A proline in a short loop, flanked by an aspartate and a threonine, marked the binding site on this target, a MarR family protein from Actinomycetes. The binder was a 125-residue nanobody, numbered here sequentially along its chain rather than by an antibody scheme. All structures and outcomes were computed, so each verdict on binding described the quality of a modelled interface that no experiment had checked.

Target sequence: MRSGVRMIEGMSTSPARSGQWTFLTNHARVLLRIARDPEVRLRDVASGIGITERAAQIIVSDLEAGGYLTRERVGRRNRYTIDPTVALRHPSEAGHPVGDLLGAFLSRENTPGPGPDGAPDA

Starting nanobody: EVQLVESGGGVVQPGGSLRLSCAASGFTFSSYLMYWYRQAAGIERELIAYITSGGKTGYVDSVKGRFTISRDNSENTMYLQMNSLRAEDTGLYYCARQKSSRDDLIWYNFELLHWGQGTLVTVSS

Backbone model:
């Protein structure tokens, strides 16, 4: 006997469904994307995470205020510098510098971003 | 060829001091951000300090106040002065350079660093 319940028209079974928890905050996601590509546009960071550009701007301002990154204008783009020695904010994690987080996610062999700052020598 | 050679490790009692050196060759040392990492047995390498080409420094909390990173660009050498040593400071100490030629800090990929061979520091209690 067939169920009478119909799927919502056009709805995908995307894993981005509301209500599911994830391990990382959006602050961590923004920082990781900037660490991979220090000249990334915030529009692209926001799109990649699934947040608004305004939310990404607020997050970058939070990260700057915490000392995790600075930015400067270089030509048509911002370029970011991350200080890996600054401790994680939550008291339970403050024994670890943010560089531990960055290293855990970005140490895989295929993670450097393109461009002069992320290109390997050779 | 990029080469980084650490020296100055040894055995020291708690509360003692050591000064490590990292002799650099094969690149324009003065243009690069430099790092010290350490690795205790059975643990991943951990960042402990950096120094930029302009002399700005940063330290993780576990060594802040006890360790001092410095550089002498005329000698192509970076240093780590370690004071008030503790048993938990025991490990292999590595200097490292970014593969990129810029001071723009991208510390996200362990494999994007050129590493030395390490120098052993043992703090015996």
């Amino acid at each position: 006997m067939r169920s009478g319940v119909r799927m919502i028209e056009g709805m995908s079974t995307s894993p981005a469904r509301s209500g599911q928890w994830t391990f990382l905050t959006n602050h961590a996601r923004v920082l990781l994307r900037i660490a991979r590509d220090p000249e990334v546009r915030l529009r692209d960071v926001a799109s990649g995470i699934g947040i608004t550009e305004r939310a990404a701007q607020i997050i970058v301002s939070d990260l700057e205020a915490g000392g995790y990154l600075t930015r400067e204008r270089v030509g048509r783009r911002n370029r970011y510098t991350i200080d890996p020695t600054v401790a994680l904010r939550h008291p339970s994690e403050a024994g670890h510098p943010v560089g531990d987080l960055l290293g855990a996610f970005l140490s895989r062999e295929n993670t450097p971003g393109p461009g002069p700052d992320g290109a390997p020598d050779a | 060829e990029v080469q980084l050679v650490e020296s100055g490790g040894g055995v020291v009692q708690p509360g003692g001091s050591l000064r490590l050196s990292c002799a650099a060759s094969g690149f324009t040392f003065s243009s690069y951000l430099m790092y010290w990492y350490r690795q205790a047995a059975g643990i991943e390498r951990e960042l402990i300090a950096y120094i930029t080409s302009g002399g700005k420094t940063g330290y993780v909390d576990s060594v802040k106040g006890r360790f001092t990173i410095s550089r002498d660009n005329s000698e192509n050498t970076m240093y780590l002065q370690m004071n008030s040593l503790r048993a938990e400071d025991t490990g292999l100490y590595y200097c490292a350079r970014q593969k990129s030629s810029r001071d723009d800090l991208i510390w996200y990929n362990f494999e994007l660093l050129h590493w030395g061979q390490g120098t052993l520091v043992t703090v015996s209690s």

In the starting model, the target's Pro84 lay against three nanobody side chains: framework Leu47, Tyr50 of CDR2 and Trp107 of CDR3. Tyr50 also hydrogen-bonded to target Asp83 and touched Thr85, while Trp107 extended over target Ile82 and Asp83. Framework Val60 rested against the target's Thr85 and Pro97.

CDR3 supplied the remaining contacts. Its Asp104 formed a salt bridge with target Arg79, although its Arg102 brought a like charge close to the same residue. Nanobody Leu105 met target Thr81, Ile106 met target Pro38, and Tyr108 lay against the target's helical residues Ala35 and Leu106. Toward the target's C-terminal tail, nanobody Lys99 and Glu111 reached Pro120 and Glu109, respectively. This design served as the current lead at the outset.

The first mutant combined Gly58His with Phe110Ser and was predicted to bind far worse. Gly58 in CDR2 had only grazed target Thr85, and Phe110 in CDR3 had made similarly faint contact with target Leu106 and Ser107. The mutant could not be placed reliably on the target, and such light contacts did not explain so large a loss. Replacing a flexible glycine or removing an aromatic ring might have disturbed the nanobody's own loops.

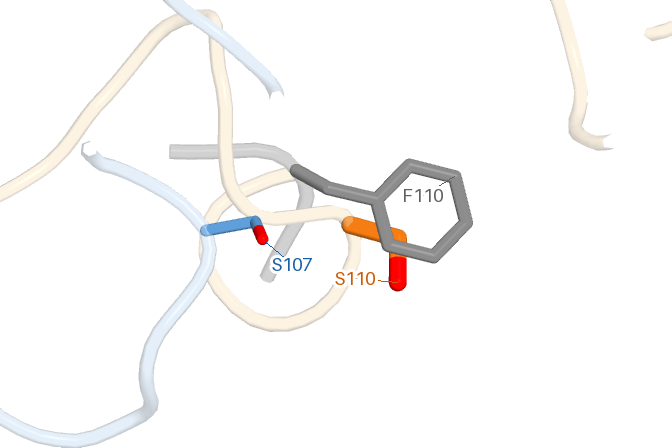
Phe110Ser is laid onto the earlier pose near target Ser107, with the old side chain in gray, the new one in orange and the target in blue. Only one of the repeated predictions is pictured each time, with dashes for its possible hydrogen bonds; the text goes by what most predictions agree on, which may be fewer bonds.

Gly58Thr with Leu112Tyr was also far inferior by the score. Nanobody Leu112 had no lasting contact with the target, Gly58 had only its brush with target Thr85, and no dependable pose showed what the replacements did. Both mutations added bulk, so crowding was possible at either position.

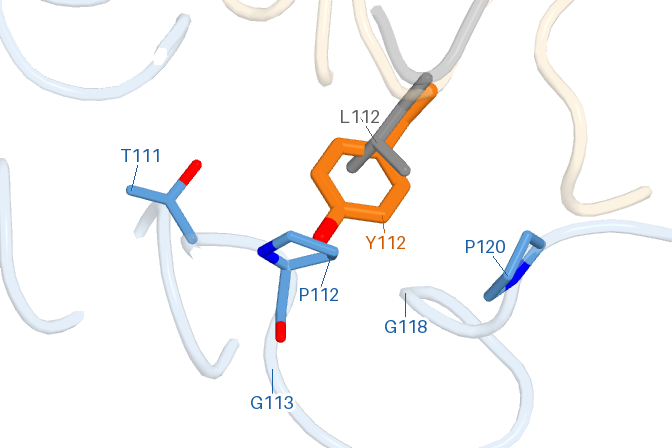
Leu112Tyr is overlaid on the earlier pose beside target Thr111, Pro112, Gly113, Gly118 and Pro120.

Together, Lys99Trp and Tyr108Asp were predicted to diminish binding sharply. The nanobody's lysine had lain against target Pro120, and its tyrosine against target Ala35 and Leu106. Although the new contacts remained uncertain, a short, charged aspartate seemed a poor substitute for a ring on that nonpolar patch. The bulky tryptophan could equally have contributed.

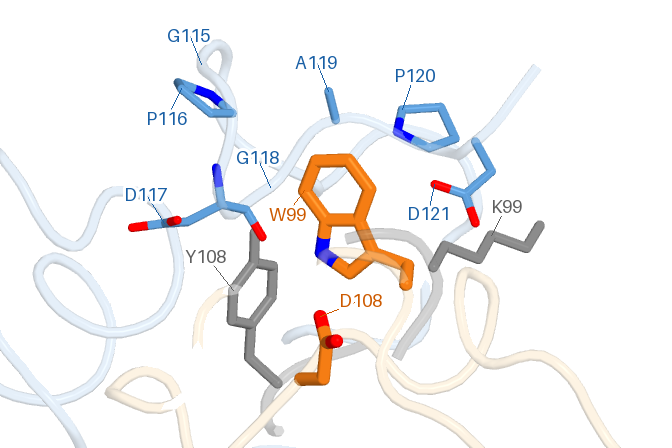
Tyr108Asp and Lys99Trp are placed on the earlier pose, with target residues Gly115 through Asp121.

The mutant carrying Ile106Trp and Trp107His was expected to be a weaker binder. In the current lead, Ile106 touched target Pro38, and Trp107 covered the target stretch from Ile82 to Pro84. No convincing complex emerged after the change. Histidine offered a smaller, more polar ring for that stretch, and a tryptophan one position earlier may have been unable to take over the role.

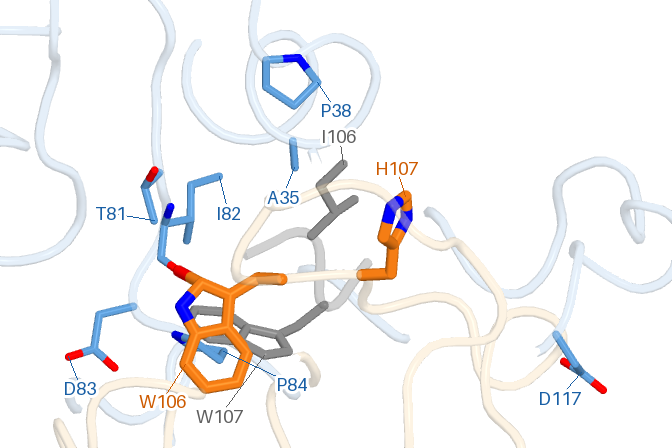
Trp107His and Ile106Trp appear with target Ala35, Pro38, Thr81 through Pro84, and Asp117.

Pairing Gly58Ala with Ser100Tyr gave a design predicted to bind much worse. Both original residues sat at the margin of the interface, Gly58 by target Thr85 and Ser100 by target Pro116, and the mutant's placement was unresolved. Three different replacements of Gly58 had now accompanied large losses. This suggested that even a methyl group was unwelcome there, though each had come with a second mutation.

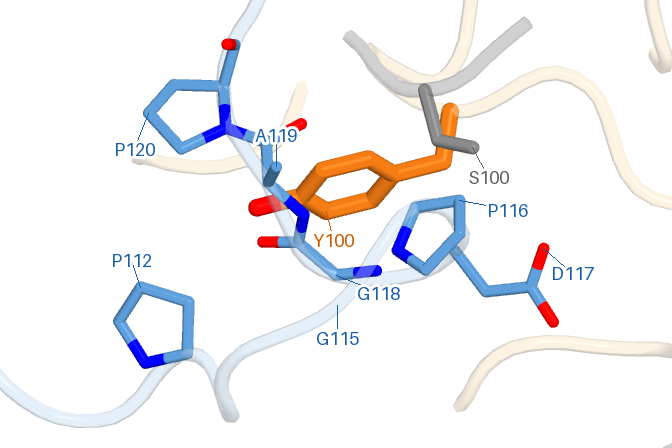
Ser100Tyr is superimposed on the earlier pose near target Pro112 and Gly115 through Pro120.

Leu105Trp plus Leu112Ile was inferior to the current lead by the score. Nanobody Leu105 had rested on Thr81 in a target strand, whereas Leu112 had no regular partner. Without a trustworthy pose, it could only be inferred that the indole was too large for its spot or that the branching of isoleucine altered CDR3.

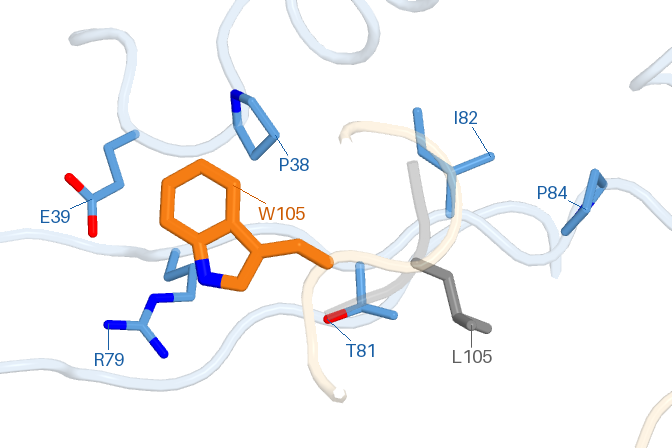
Leu105Trp is shown among target Pro38, Glu39, Arg79, Thr81, Ile82 and Pro84.

The combination of Ser100Asn and Trp107Met was predicted to diminish binding. It altered the serine that skimmed target Pro116 and removed the indole that covered target Ile82, Asp83 and Pro84, leaving no well-defined complex. Methionine was still hydrophobic but lacked a broad, flat face. Both replacements of nanobody Trp107 thus fitted a need for a large ring, although neither was tested alone.

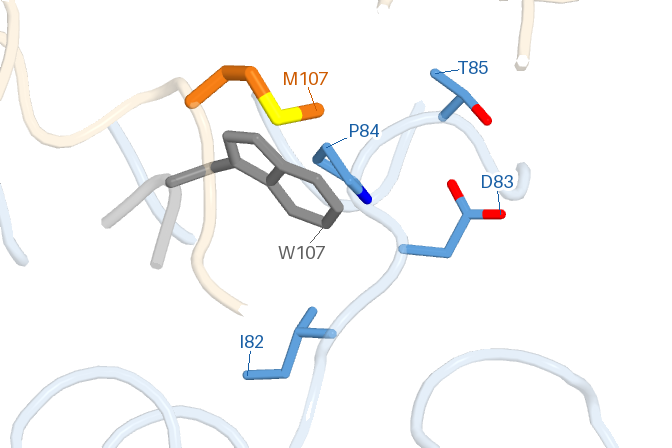
Trp107Met is laid onto the earlier pose beside target Ile82, Asp83, Pro84 and Thr85.

With Lys99Leu and Leu112Val, the nanobody was again expected to be a weaker binder. Of the two original residues, only Lys99 had a steady partner, target Pro120, and the mutant's contacts could not be established. Leucine could in principle have lain against a proline too, so the lysine's reach or charge may have mattered, unless the valine was responsible.

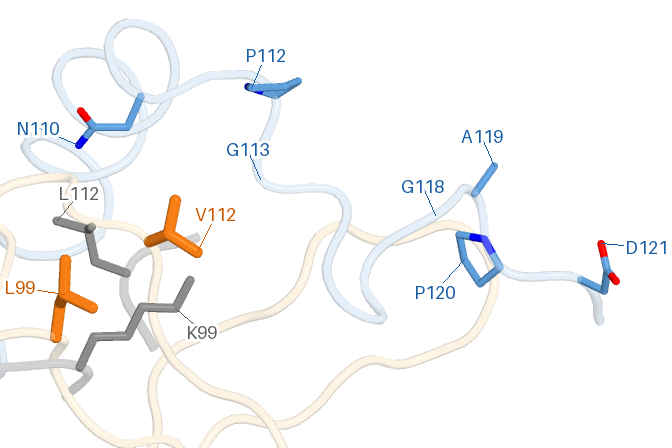
Lys99Leu and Leu112Val are drawn with target Asn110, Pro112, Gly113 and Gly118 through Asp121.

Leu105Ile with Leu112Thr left predicted binding about the same. The nanobody shifted, with residue 105 moving from target Thr81 to Pro38 and the new Thr112 finding target Asn110. Neither leucine therefore appeared indispensable, but the rearranged contacts brought no clear benefit, and the starting design remained the current lead.

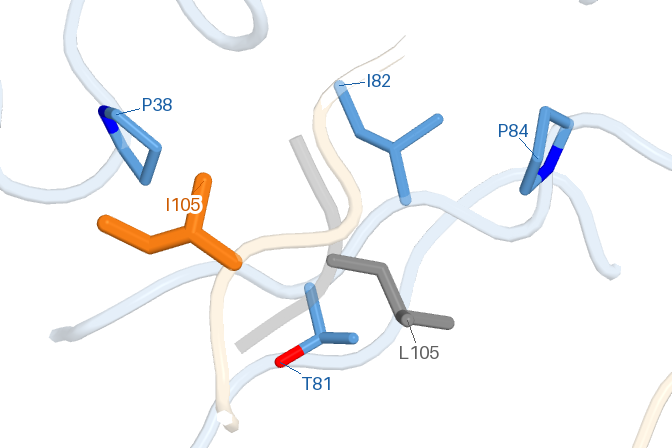
Leu105Ile is shown near target Pro38, Thr81, Ile82 and Pro84.

On its own, Ser100Pro was inferior by the score. The serine's glancing contact with target Pro116 seemed too slight to explain this, and the mutant gave no reliable pose. Proline restricted the backbone and removed both an amide hydrogen and a hydroxyl, so a change in the shape of CDR3 was a plausible cause.

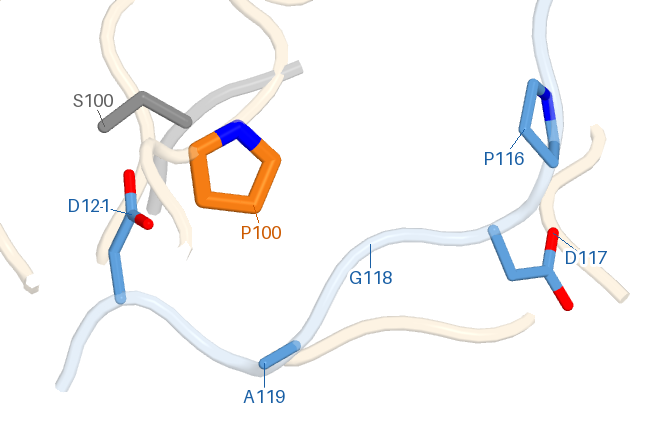
Ser100Pro appears alongside target Pro116, Asp117, Gly118, Ala119 and Asp121.

The single mutation Asp104Glu was predicted to boost binding. The aspartate had formed a salt bridge with target Arg79, whereas the glutamate lay against target Pro38 in a shifted pose, and nanobody Tyr50 lost its contact with target Pro84. These exchanges did not obviously add up to a gain. The extra methylene may have let the loop settle more comfortably while keeping its negative charge. This mutant became the current lead.

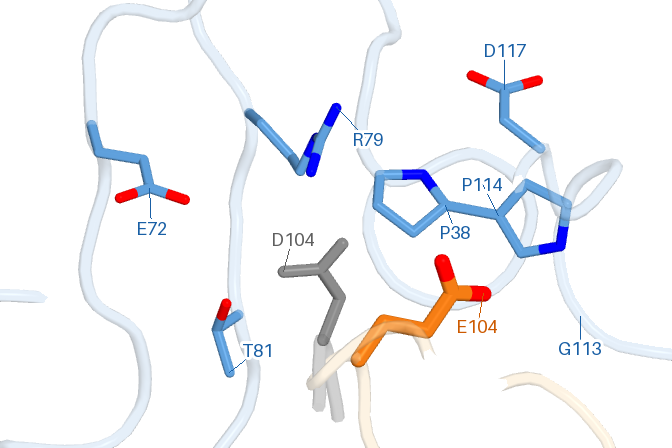
Asp104Glu is shown with target residues including Pro38, Glu72, Arg79 and Thr81.

Adding Asp103Leu and Tyr108Trp produced a design that was superior by the score. Nanobody residue 103 stayed peripheral, brushing target Thr81 before and both Arg79 and Thr81 afterward. Residue 108 kept its contact with target Leu106 as the pose moved again. The larger indole may have covered that helical leucine more fully, but the pair did not reveal which mutation helped. Both were carried forward with Glu104.

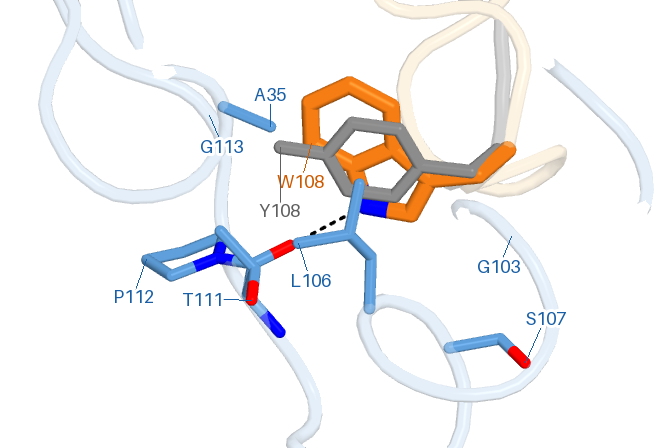
Tyr108Trp is drawn among target Ala35, Gly103, Leu106, Ser107 and Thr111 through Gly113.

The reversions Glu104Asp and Trp108Tyr yielded a mutant predicted to bind far worse than the current lead. The pose shifted, yet residue 104 still touched target Pro38 and residue 108 still touched target Leu106, so the partners alone did not explain the drop. The larger side chains perhaps fitted those partners more closely. Since nanobody Leu103 remained, it evidently could not sustain the gains by itself. Glu104 and Trp108 were retained.

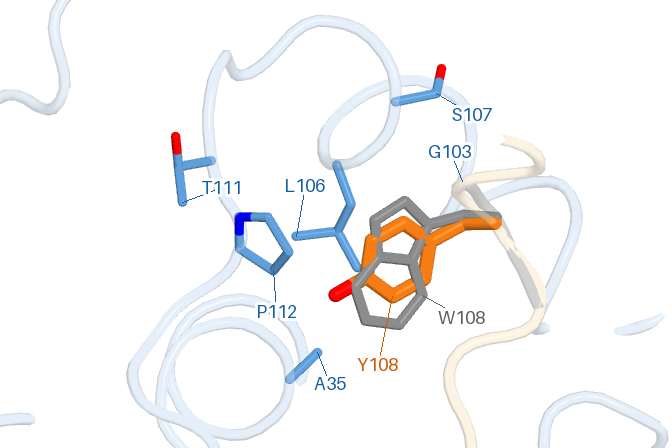
Trp108Tyr appears with target Ala35, Gly103, Leu106, Ser107, Thr111 and Pro112.

Introduced alone, Gly58Arg was predicted to diminish binding greatly. The glycine had made only passing contact with target Thr85, and the arginine mutant had no credible placement. This time the loss belonged to position 58 itself. Taken with the histidine, threonine and alanine mutants, it suggested either too little room for a side chain or a backbone conformation that favored glycine.

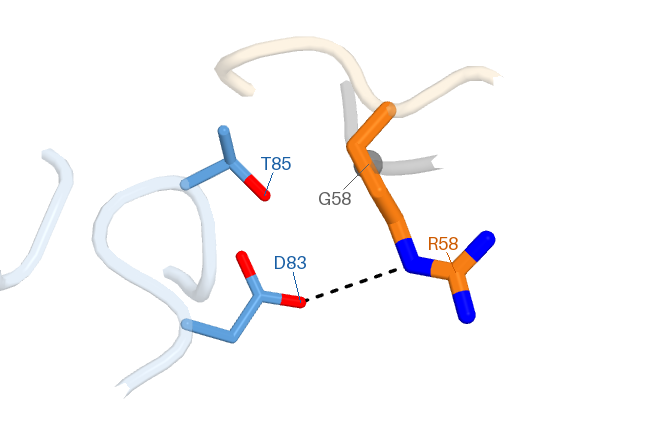
Gly58Arg is shown beside target Asp83 and Thr85.

A mutant with Lys99Arg and Trp108Arg was expected to be a much weaker binder. In the current lead, Lys99 just reached target Asp117 and Trp108 lay on target Leu106, but neither arginine could be located with confidence. Charges of both signs at nanobody position 108 had now accompanied large losses, consistent with a nonpolar partner. On both occasions, however, Lys99 had changed as well.

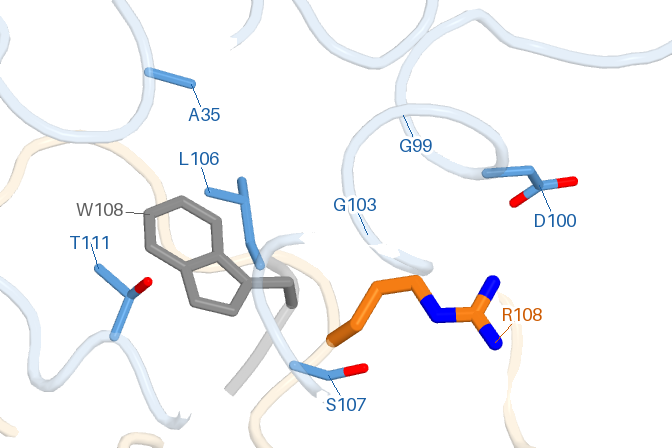
Trp108Arg is overlaid on the earlier pose with target Ala35, Gly99, Asp100, Gly103, Leu106, Ser107 and Thr111.

Tyr59Gln together with Ile106Tyr was predicted to boost binding. Nanobody residue 59 gave up a backbone hydrogen bond to target Thr85 and kept only a faint contact there. Ile106, which by then had no steady partner, became a tyrosine lying against target Gly113 and Pro114. As the pose shifted, Tyr32 of CDR1 gained packing and a hydrogen bond with target Asp117, and nanobody Lys99 met target Pro116. An aromatic face suited the exposed backbone of glycine and the ring of proline, although the glutamine might also have enabled the move. Both mutations were kept.

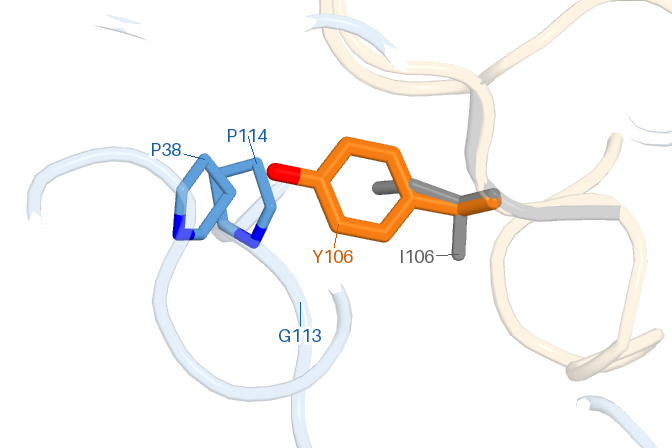
Ile106Tyr is drawn with target Pro38, Gly113 and Pro114.

The best design overall thus carried Tyr59Gln, Asp103Leu, Asp104Glu, Ile106Tyr and Tyr108Trp. It was predicted to bind far better than the start, with moderate confidence in the modelled interface.

Final nanobody: EVQLVESGGGVVQPGGSLRLSCAASGFTFSSYLMYWYRQAAGIERELIAYITSGGKTGQVDSVKGRFTISRDNSENTMYLQMNSLRAEDTGLYYCARQKSSRLELYWWNFELLHWGQGTLVTVSS

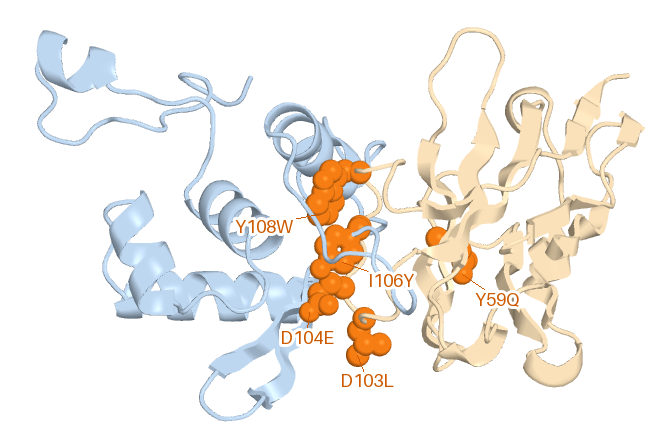
The whole final complex is shown with the target in pale blue, the nanobody in pale orange and the side chains that differ from the start as orange spheres.

Overall, the predictions favored a binder that held the target's Pro84 loop while spreading an aromatic CDR3 across the nearby helix and tail. In the final model, nanobody Leu47, Leu105 and Trp107 gave Pro84 nonpolar partners, Tyr50 hydrogen-bonded to target Asp83, and Val60 covered target Thr85 and Pro97. Trp107 also reached target Ile82, Leu102 and Leu106 and hydrogen-bonded to the backbone of target Gly99. Large rings suited its neighbors too, with Trp108 on target Leu106, Ser107 and Thr111, and Tyr106 on target Gly113 and Pro114.

Around that core, the favored design offered polar partners. Its Glu104 formed a salt bridge with target Arg79 and its Arg102 with target Glu39, though each also sat near a like charge. Target Asp117 made hydrogen bonds with nanobody Tyr32, Ser101 and the backbone of Lys99. The predictions argued most directly against replacing the nanobody's Gly58 or putting proline at position 100. More tentatively, because the evidence came from paired mutations, they favored keeping Lys99, preserving the indole at 107 and avoiding charge at 108.